# Mutations in an antibody Fv designed against a nucleotidyltransferase domain protein

The target is a nucleotidyltransferase domain-containing protein from Gammaproteobacteria.

Target sequence: MSISHSQSTAETSSANLALARQIIFDKFKGYSVQVYLFGSHARGNARPTSDIDVGILPAEPLPIGLLAEVRDALFESTIPVNIDLVNLSQTDESFKQHILQEAIVWFD

Starting Fv: VH: QVQLVQSGAEVKKPGSSVKVSCKASGYDFEFGGMHWVRQAPGQGLEWIGVIFPYSDKTAYNQKFKGRATITADKSTSTAYMELSSLRSEDTAVYYCARLNNYLEGGEIEIIVWGQGTLVTVSS VL: QIQLTQSPSSLSASVGDRVTITCSASSSVLLLYWYQQKPGKAPKAWIYKASNLASGVPSRFSGSGSGTDYTLTISSLQPEDFATYYCQQLGLLSYTFGGGTKVEIK

The predicted pose of the binder on its target:
């Protein structure tokens, strides 16, 4: 039963990550943007309640309000944890480099 | 598992064109750009350009702008690179490549390469 | 467009030597990769994100650097390390490759 429980927990976390990735992709479709998972999920030490940390790097200016639309779509989803969406082009270079070293590409 | 399978070797005369195909499998074709890279005999790696199937946007190395055309057919998960006005210095192995990302098979964060397509330009 | 300059373009070294290859960028790089390529073969991923060894790469290899200046080091050169090494940056829209460093075993 513990093996089944562990697999179910890992499958639930993986499903949350997959759903978040799909929602974000659908909203950014048509724009040139790289999207990364970072934080505890990318490091492999996330807890079931851990936030999902997502960074983006736009290669072109994004429409005003698009990030708010993406955040709204994530909030209205069935994902039960917080999802932090960070525009890395608006962060200082040392923070951006630190994040990218640990990050996993979701799509580009 | 992500695979990139390219069309076969071609022999071309100067002044003609070549169109190389790259069929992708094992992932959702829209989730990332498809890059083209070439390597002339004894030379280094040279980026040609990219297409992003989700937006149909392209970008090219300035060296190839006007001669290279990169396209994609989402219904067949296939990218194409066409190079026109061929010269002998265009003799090279042409590769398609993409970054392997989250939820795709294989080793995450590395670039997956096609097997390469030798294009020989000679009179 | 970022340009990557590798130094040296070639070198000869003996088995057991420490070898260092540099890659200098014209501006700050997002993600820096290294490849090993042997004659007649496709490039192989070697180091990703400046310092992480790809699967199967021996621990005698290491990578370091940030910003514009990066290095690949082989702590004790082995006969199987004869190859050309390329640095590469992954930009927002583009790949950029260094010119390569050919390592020859004396």

The site combines a helical face (Leu17, Arg21, Phe25), a loop around Gly30, a patch around Gln34 and Leu57, and a hydrophobic strand, Ile104 to Phe107, that leads to the terminal Asp108. Binder residues are labelled heavy or light, and unlabelled residues are the target's. Numbering is sequential along each chain, not by an antibody scheme.

Each trial mutates the parent, the best design so far. All structures and outcomes here are computational estimates, not measurements.

## Glutamine in place of heavy Phe31 and heavy Ser55, lysine in place of light Leu92

When these mutations are applied, binding is predicted to weaken greatly. In the parent, heavy Phe31 lies against Arg21, Phe25 and Phe107, heavy Ser55 against Gly30, and light Leu92 against Gln34, Leu57 and Ala59. The variant cannot be placed reliably. Making two hydrophobic contacts polar is a plausible cause, though no mutation is isolated.

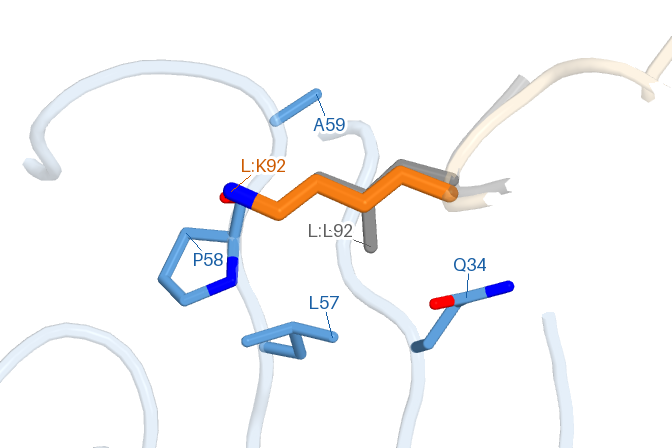
Lysine in place of light Leu92 near Gln34, Leu57 and Ala59, with the old side chain gray, the new one orange and the target blue. Here and below, any dashes link polar atoms that lie close in one sampled model; the text goes by what most predictions agree on, which may be fewer bonds.

## Tyrosine in place of heavy Phe52

This variant is expected to bind more loosely than the parent. Either ring rests on Asp108 from CDR-H2, so the contacts do not explain the cost of the added hydroxyl.

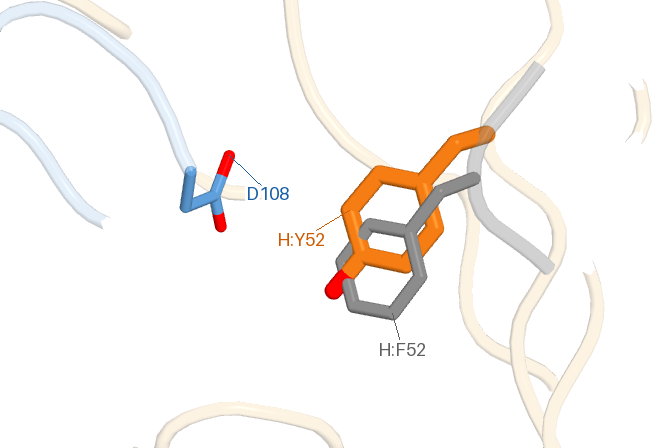
Tyrosine in place of heavy Phe52, beside Asp108.

## Serine in place of heavy Gly32, arginine in place of heavy Phe52, glutamine in place of heavy Glu109

As modelled, this variant binds more tightly than the parent. Heavy Arg52 trades ring packing for a hydrogen bond to the Asp108 backbone and contact with target Ser32. Heavy Ser32 only grazes Asp108, as glycine did, and heavy Gln109 keeps glutamate's contacts with Ile104 and the Val105 backbone. A positive charge may suit the target's acidic end, but credit cannot be divided. All three mutations carry forward.

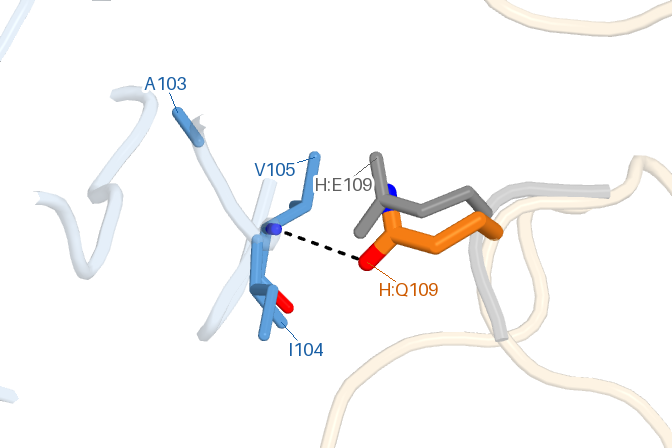
Glutamine in place of heavy Glu109, beside Ala103, Ile104 and Val105.

## Isoleucine in place of heavy Glu107

With isoleucine at this CDR-H3 position, predicted binding weakens. Glutamate has no lasting target contact, whereas isoleucine reaches Ile104. However, heavy Tyr102 loses its backbone hydrogen bonds to Arg21 and Val105, and heavy Asn101 leaves Trp106. The new hydrophobic contact seems to come at the expense of the loop's fit.

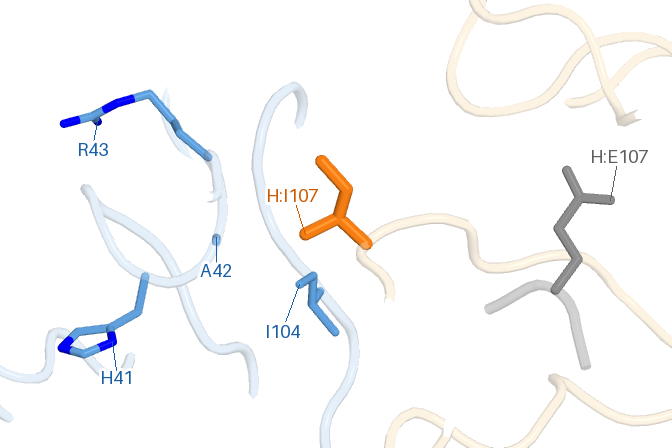
Isoleucine in place of heavy Glu107 near His41, Arg43 and Ile104, with the parent overlaid on the new pose.

## Valine in place of light Leu92

The computed outcome for valine is a looser binder than the parent. Leucine in CDR-L3 sits against Gln34 and Leu57; valine keeps both and adds Ala59. The contacts alone do not explain the decline, although the shorter, beta-branched side chain may fit less snugly.

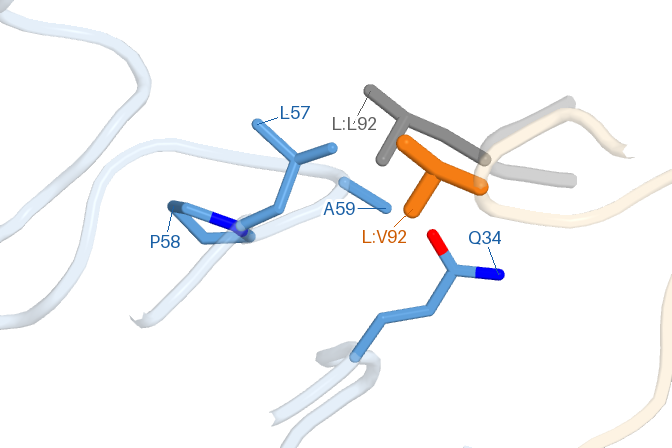
Valine in place of light Leu92, beside Gln34, Leu57 and Ala59.

## Arginine in place of heavy Glu30, aspartate in place of heavy Tyr54, glycine in place of heavy Tyr102

This variant is predicted to bind less tightly than the parent. Heavy position 30 is marginal before and after. Heavy Asp54 retains Phe25 but gives up tyrosine's contacts with Lys29, Asp108 and the Val33 backbone. Heavy Gly102 keeps the backbone bond to Val105 while losing Leu17, Arg21, Ile104 and Trp106. Removing two broad aromatic surfaces probably outweighs the hydrogen bonds gained elsewhere.

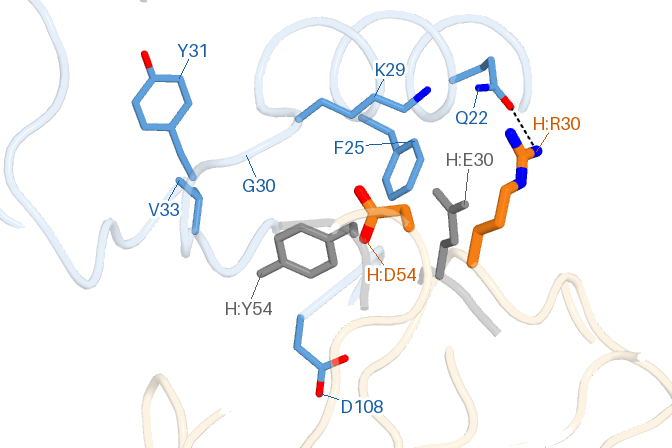
Aspartate in place of heavy Tyr54 and arginine in place of heavy Glu30, near Gln22, Phe25 and Lys29.

## Lysine in place of light Leu90

When lysine is introduced, binding is expected to weaken sharply. Leucine only brushes Gln34, and lysine finds no stable partner on the target. The heavy chain gains hydrogen bonds to Asp108, but heavy Leu99 leaves Val105, heavy Asn101 leaves Trp106, and heavy Tyr102 loses its bond to Arg21. A charge in CDR-L3 may therefore disturb CDR-H3 indirectly.

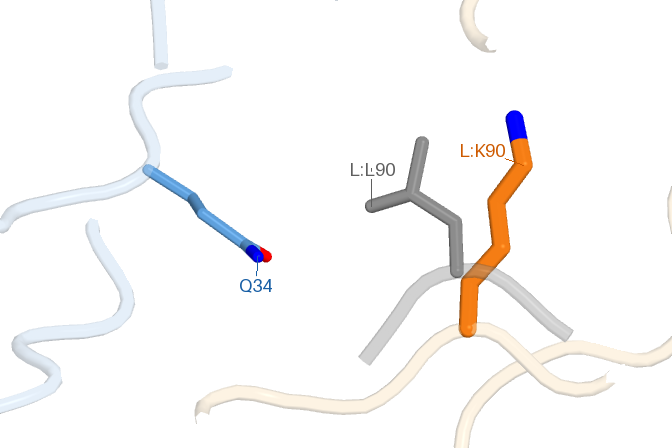
Lysine in place of light Leu90, near Gln34.

## Aspartate in place of heavy Ser55

The prediction for aspartate is looser binding than the parent's. Serine's packing on Gly30 becomes a hydrogen bond to its backbone. Other bonds form too, but heavy Arg52 loses its contacts with target Ser32 and Asp108, and heavy Tyr54 also leaves Asp108. The negative charge may pull the nearby arginine out of position.

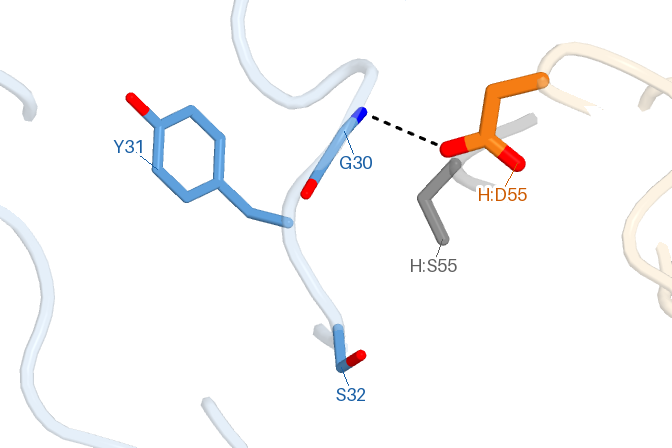
Aspartate in place of heavy Ser55, beside target Gly30, Tyr31 and Ser32.

## Tryptophan in place of heavy Asn101

The tryptophan variant has lower computed affinity than the parent. Asparagine hydrogen-bonds to Arg21 and lies against Val105 and Trp106. Tryptophan instead takes over the backbone pairing with Val105 from heavy Tyr102, which also loses its bond to Arg21. This suggests that the loop slips along the target strand.

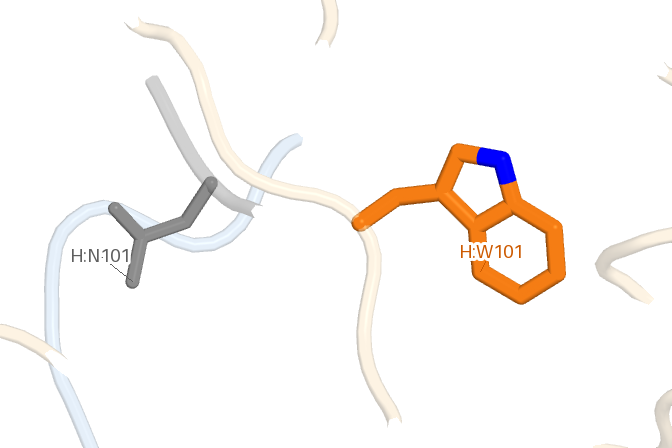
Tryptophan in place of heavy Asn101, with the parent overlaid on the new pose.

## Valine in place of heavy Asn101, isoleucine in place of heavy Glu107

With this pair applied, modelled binding weakens. Heavy Val101 swaps asparagine's contacts for backbone pairing with Val105, and heavy Tyr102 again loses its backbone bonds. Heavy Ile107 makes no lasting contact. Isoleucine alone disrupts those same bonds, so the loss cannot be pinned on valine.

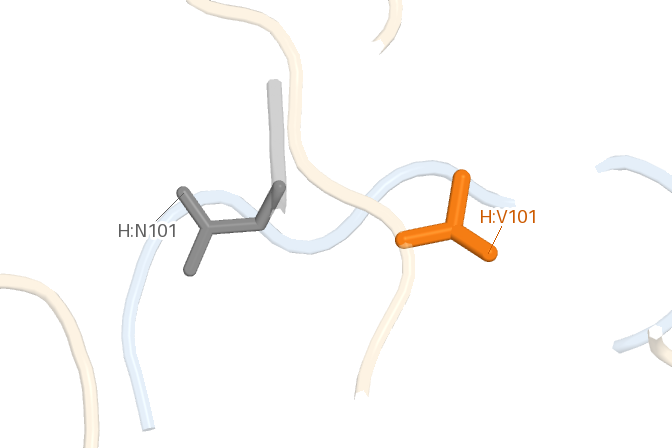
Valine in place of heavy Asn101, with the parent overlaid on the new pose.

## Valine in place of heavy Asn101, methionine in place of heavy Ile111

This variant is expected to bind more tightly than the parent. Heavy Val101 keeps the packing on Val105, a natural hydrophobic match, but drops Arg21 and Trp106. Heavy position 111 stays off the interface. New hydrogen bonds join heavy Gly33 to Asp108, heavy Tyr54 to Gly30 and heavy Ser55 to target Ser32, while some contacts lapse, including heavy Arg52's bond to Asp108.

Valine's two outcomes suggest that the accompanying mutation matters, though neither change is isolated here. Both carry forward.

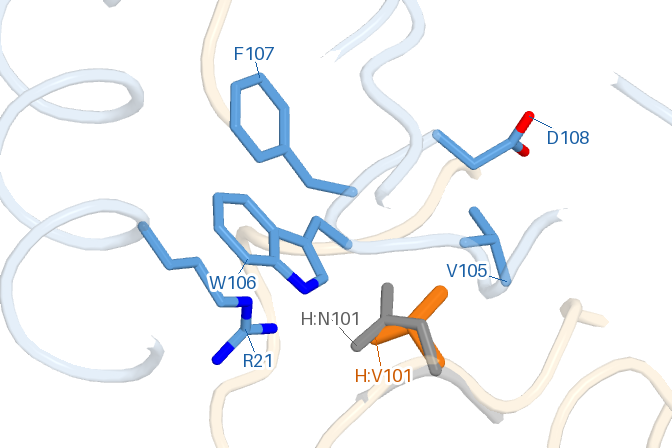
Valine in place of heavy Asn101, near Arg21, Val105 and Trp106.

## Isoleucine in place of heavy Phe31, glutamate in place of light Gly91

As modelled, this variant binds far less tightly than the parent. Heavy Ile31 keeps Phe25 and the backbone bond to Asp108 but lacks the ring's reach to Arg21 and Phe107. Light Glu91 loses glycine's faint contact with Gln34. The smaller hydrophobic surface, the new charge or both could be responsible.

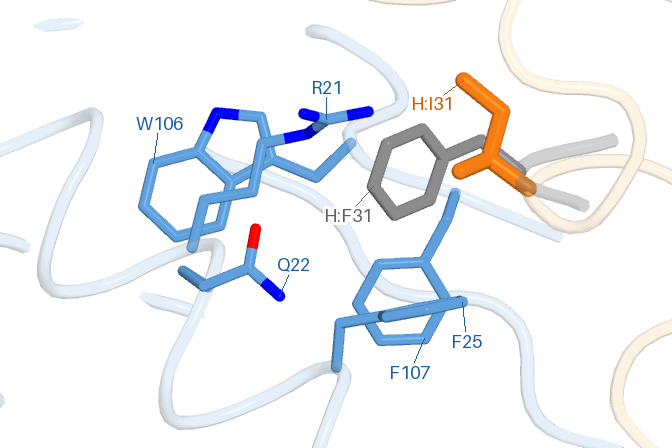
Isoleucine in place of heavy Phe31, near Arg21, Phe25 and Phe107.

## Threonine in place of heavy Ser32, alanine in place of heavy Val101, valine in place of light Leu31

When these mutations are applied, predicted binding falls steeply. Heavy Thr32 meets Asp108 more fully than serine, but heavy Ala101 only skims Val105, and light Val31 loses a slight touch on Tyr36. The hydrogen bonds from heavy Tyr54 to Gly30 and heavy Ser55 to target Ser32 also go. Thinner hydrophobic packing may contribute, but the effects cannot be separated.

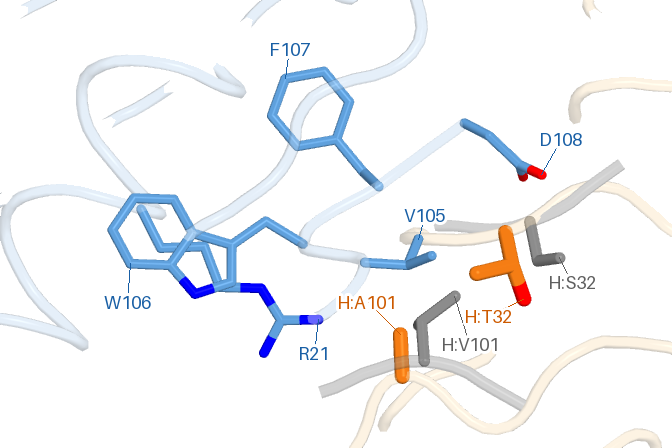
Alanine in place of heavy Val101 and threonine in place of heavy Ser32, near Arg21, Val105 and Asp108.

## Tryptophan in place of heavy Val101, tyrosine in place of light Leu93

The computed outcome is a much looser binder than the parent. Heavy Val101 rests on Val105 and light Leu93 on Ala59, but no reliable complex emerges with the larger rings. Crowding is plausible, and agrees with the earlier tryptophan trial at heavy position 101.

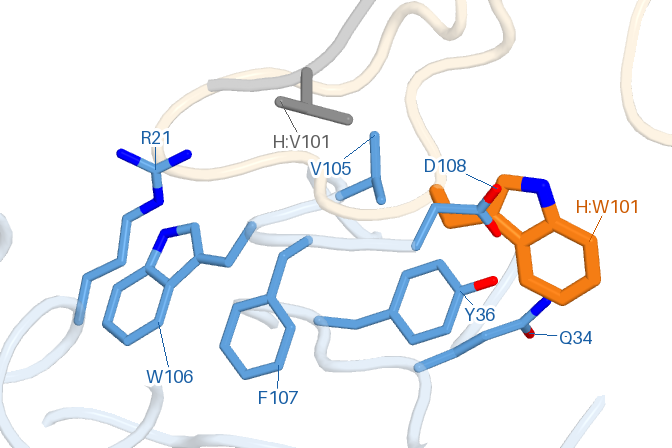
Tryptophan in place of heavy Val101 near Arg21, Val105 and Trp106, with the variant overlaid on the parent's pose.

## Tyrosine in place of heavy Arg52, methionine in place of heavy Lys57

This variant is predicted to bind far less tightly than the parent, and its placement is uncertain. In the parent, heavy Lys57 forms a salt bridge with Glu60, and heavy Arg52 lightly touches target Ser32, Gln34 and Asp108. Removing both positive charges probably spoils the match to these acidic residues.

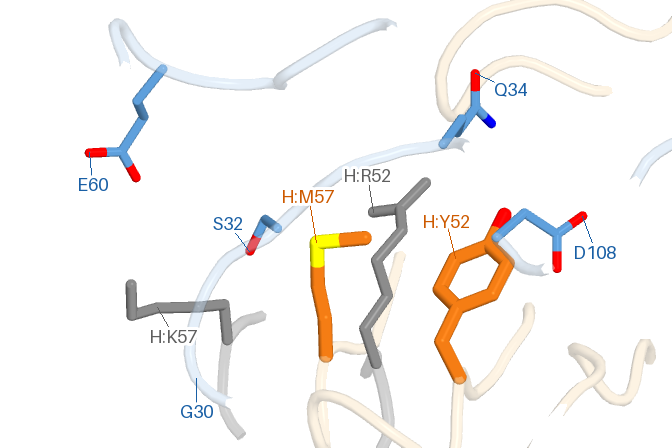
Methionine in place of heavy Lys57 and tyrosine in place of heavy Arg52, near Gly30, Glu60 and Asp108.

## Tryptophan in place of light Leu90

With tryptophan here, binding is predicted to strengthen. Neither side chain steadily touches the target, yet light Tyr95 gains a hydrogen bond to Gln34, heavy Arg52 settles against Asp108, and heavy Tyr102 against Leu17. The ring may brace the loops from within the Fv, a role that would suit the charged lysine poorly. The mutation is kept.

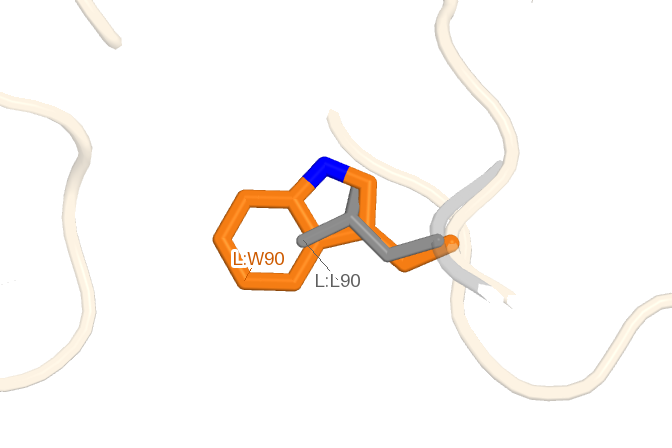
Tryptophan in place of light Leu90.

## The accumulated mutations

The best design carries heavy Ser32, heavy Arg52, heavy Val101, heavy Gln109, heavy Met111 and light Trp90. Its predicted binding is far better than the starting Fv's, and its interface is modelled with confidence.

Final Fv: VH: QVQLVQSGAEVKKPGSSVKVSCKASGYDFEFSGMHWVRQAPGQGLEWIGVIRPYSDKTAYNQKFKGRATITADKSTSTAYMELSSLRSEDTAVYYCARLNVYLEGGEIQIMVWGQGTLVTVSS VL: QIQLTQSPSSLSASVGDRVTITCSASSSVLLLYWYQQKPGKAPKAWIYKASNLASGVPSRFSGSGSGTDYTLTISSLQPEDFATYYCQQWGLLSYTFGGGTKVEIK

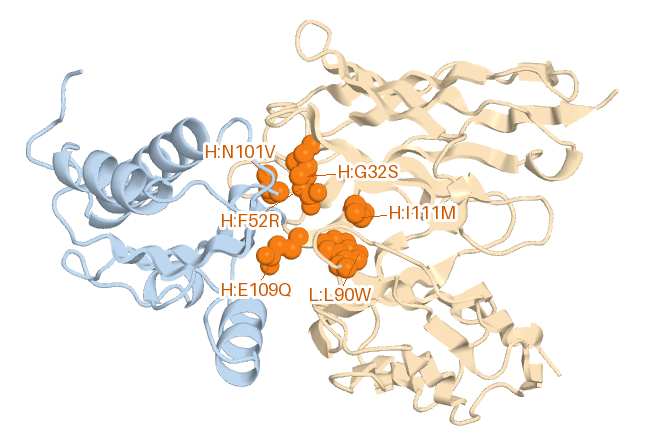
The final complex, with the target pale blue, the binder pale orange and the side chains that differ from the start as orange spheres.

## What this target wants from a binder

The predictions favor aromatic rings against the helical face and final strand: heavy Phe31 on Arg21, Phe25 and Phe107, heavy Tyr54 on Phe25, and heavy Tyr102 on Leu17, Arg21, Ile104 and Trp106. Aliphatic side chains fill in, with heavy Leu99 and heavy Val101 on Val105, and light Leu30, light Leu92 and light Leu93 across Leu57 and Ala59.

At the polar edges, they favor positive heavy Arg52 and heavy Lys57 facing Asp108 and Glu60, small, neutral heavy Ser55 beside Gly30, and heavy Gln109 and light Lys49 donating hydrogen bonds to the target backbone. Behind the interface, light position 90 does best with a large aromatic.

They disfavor lysine at light 90, valine at light 92, tyrosine at heavy 52, aspartate at heavy 55, tryptophan at heavy 101 and isoleucine at heavy 107. Removing the rings at heavy 31, 54 and 102 also looks costly, though that evidence comes from combined mutations. New contacts do not appear to compensate for losing heavy Tyr102's backbone hydrogen bonds.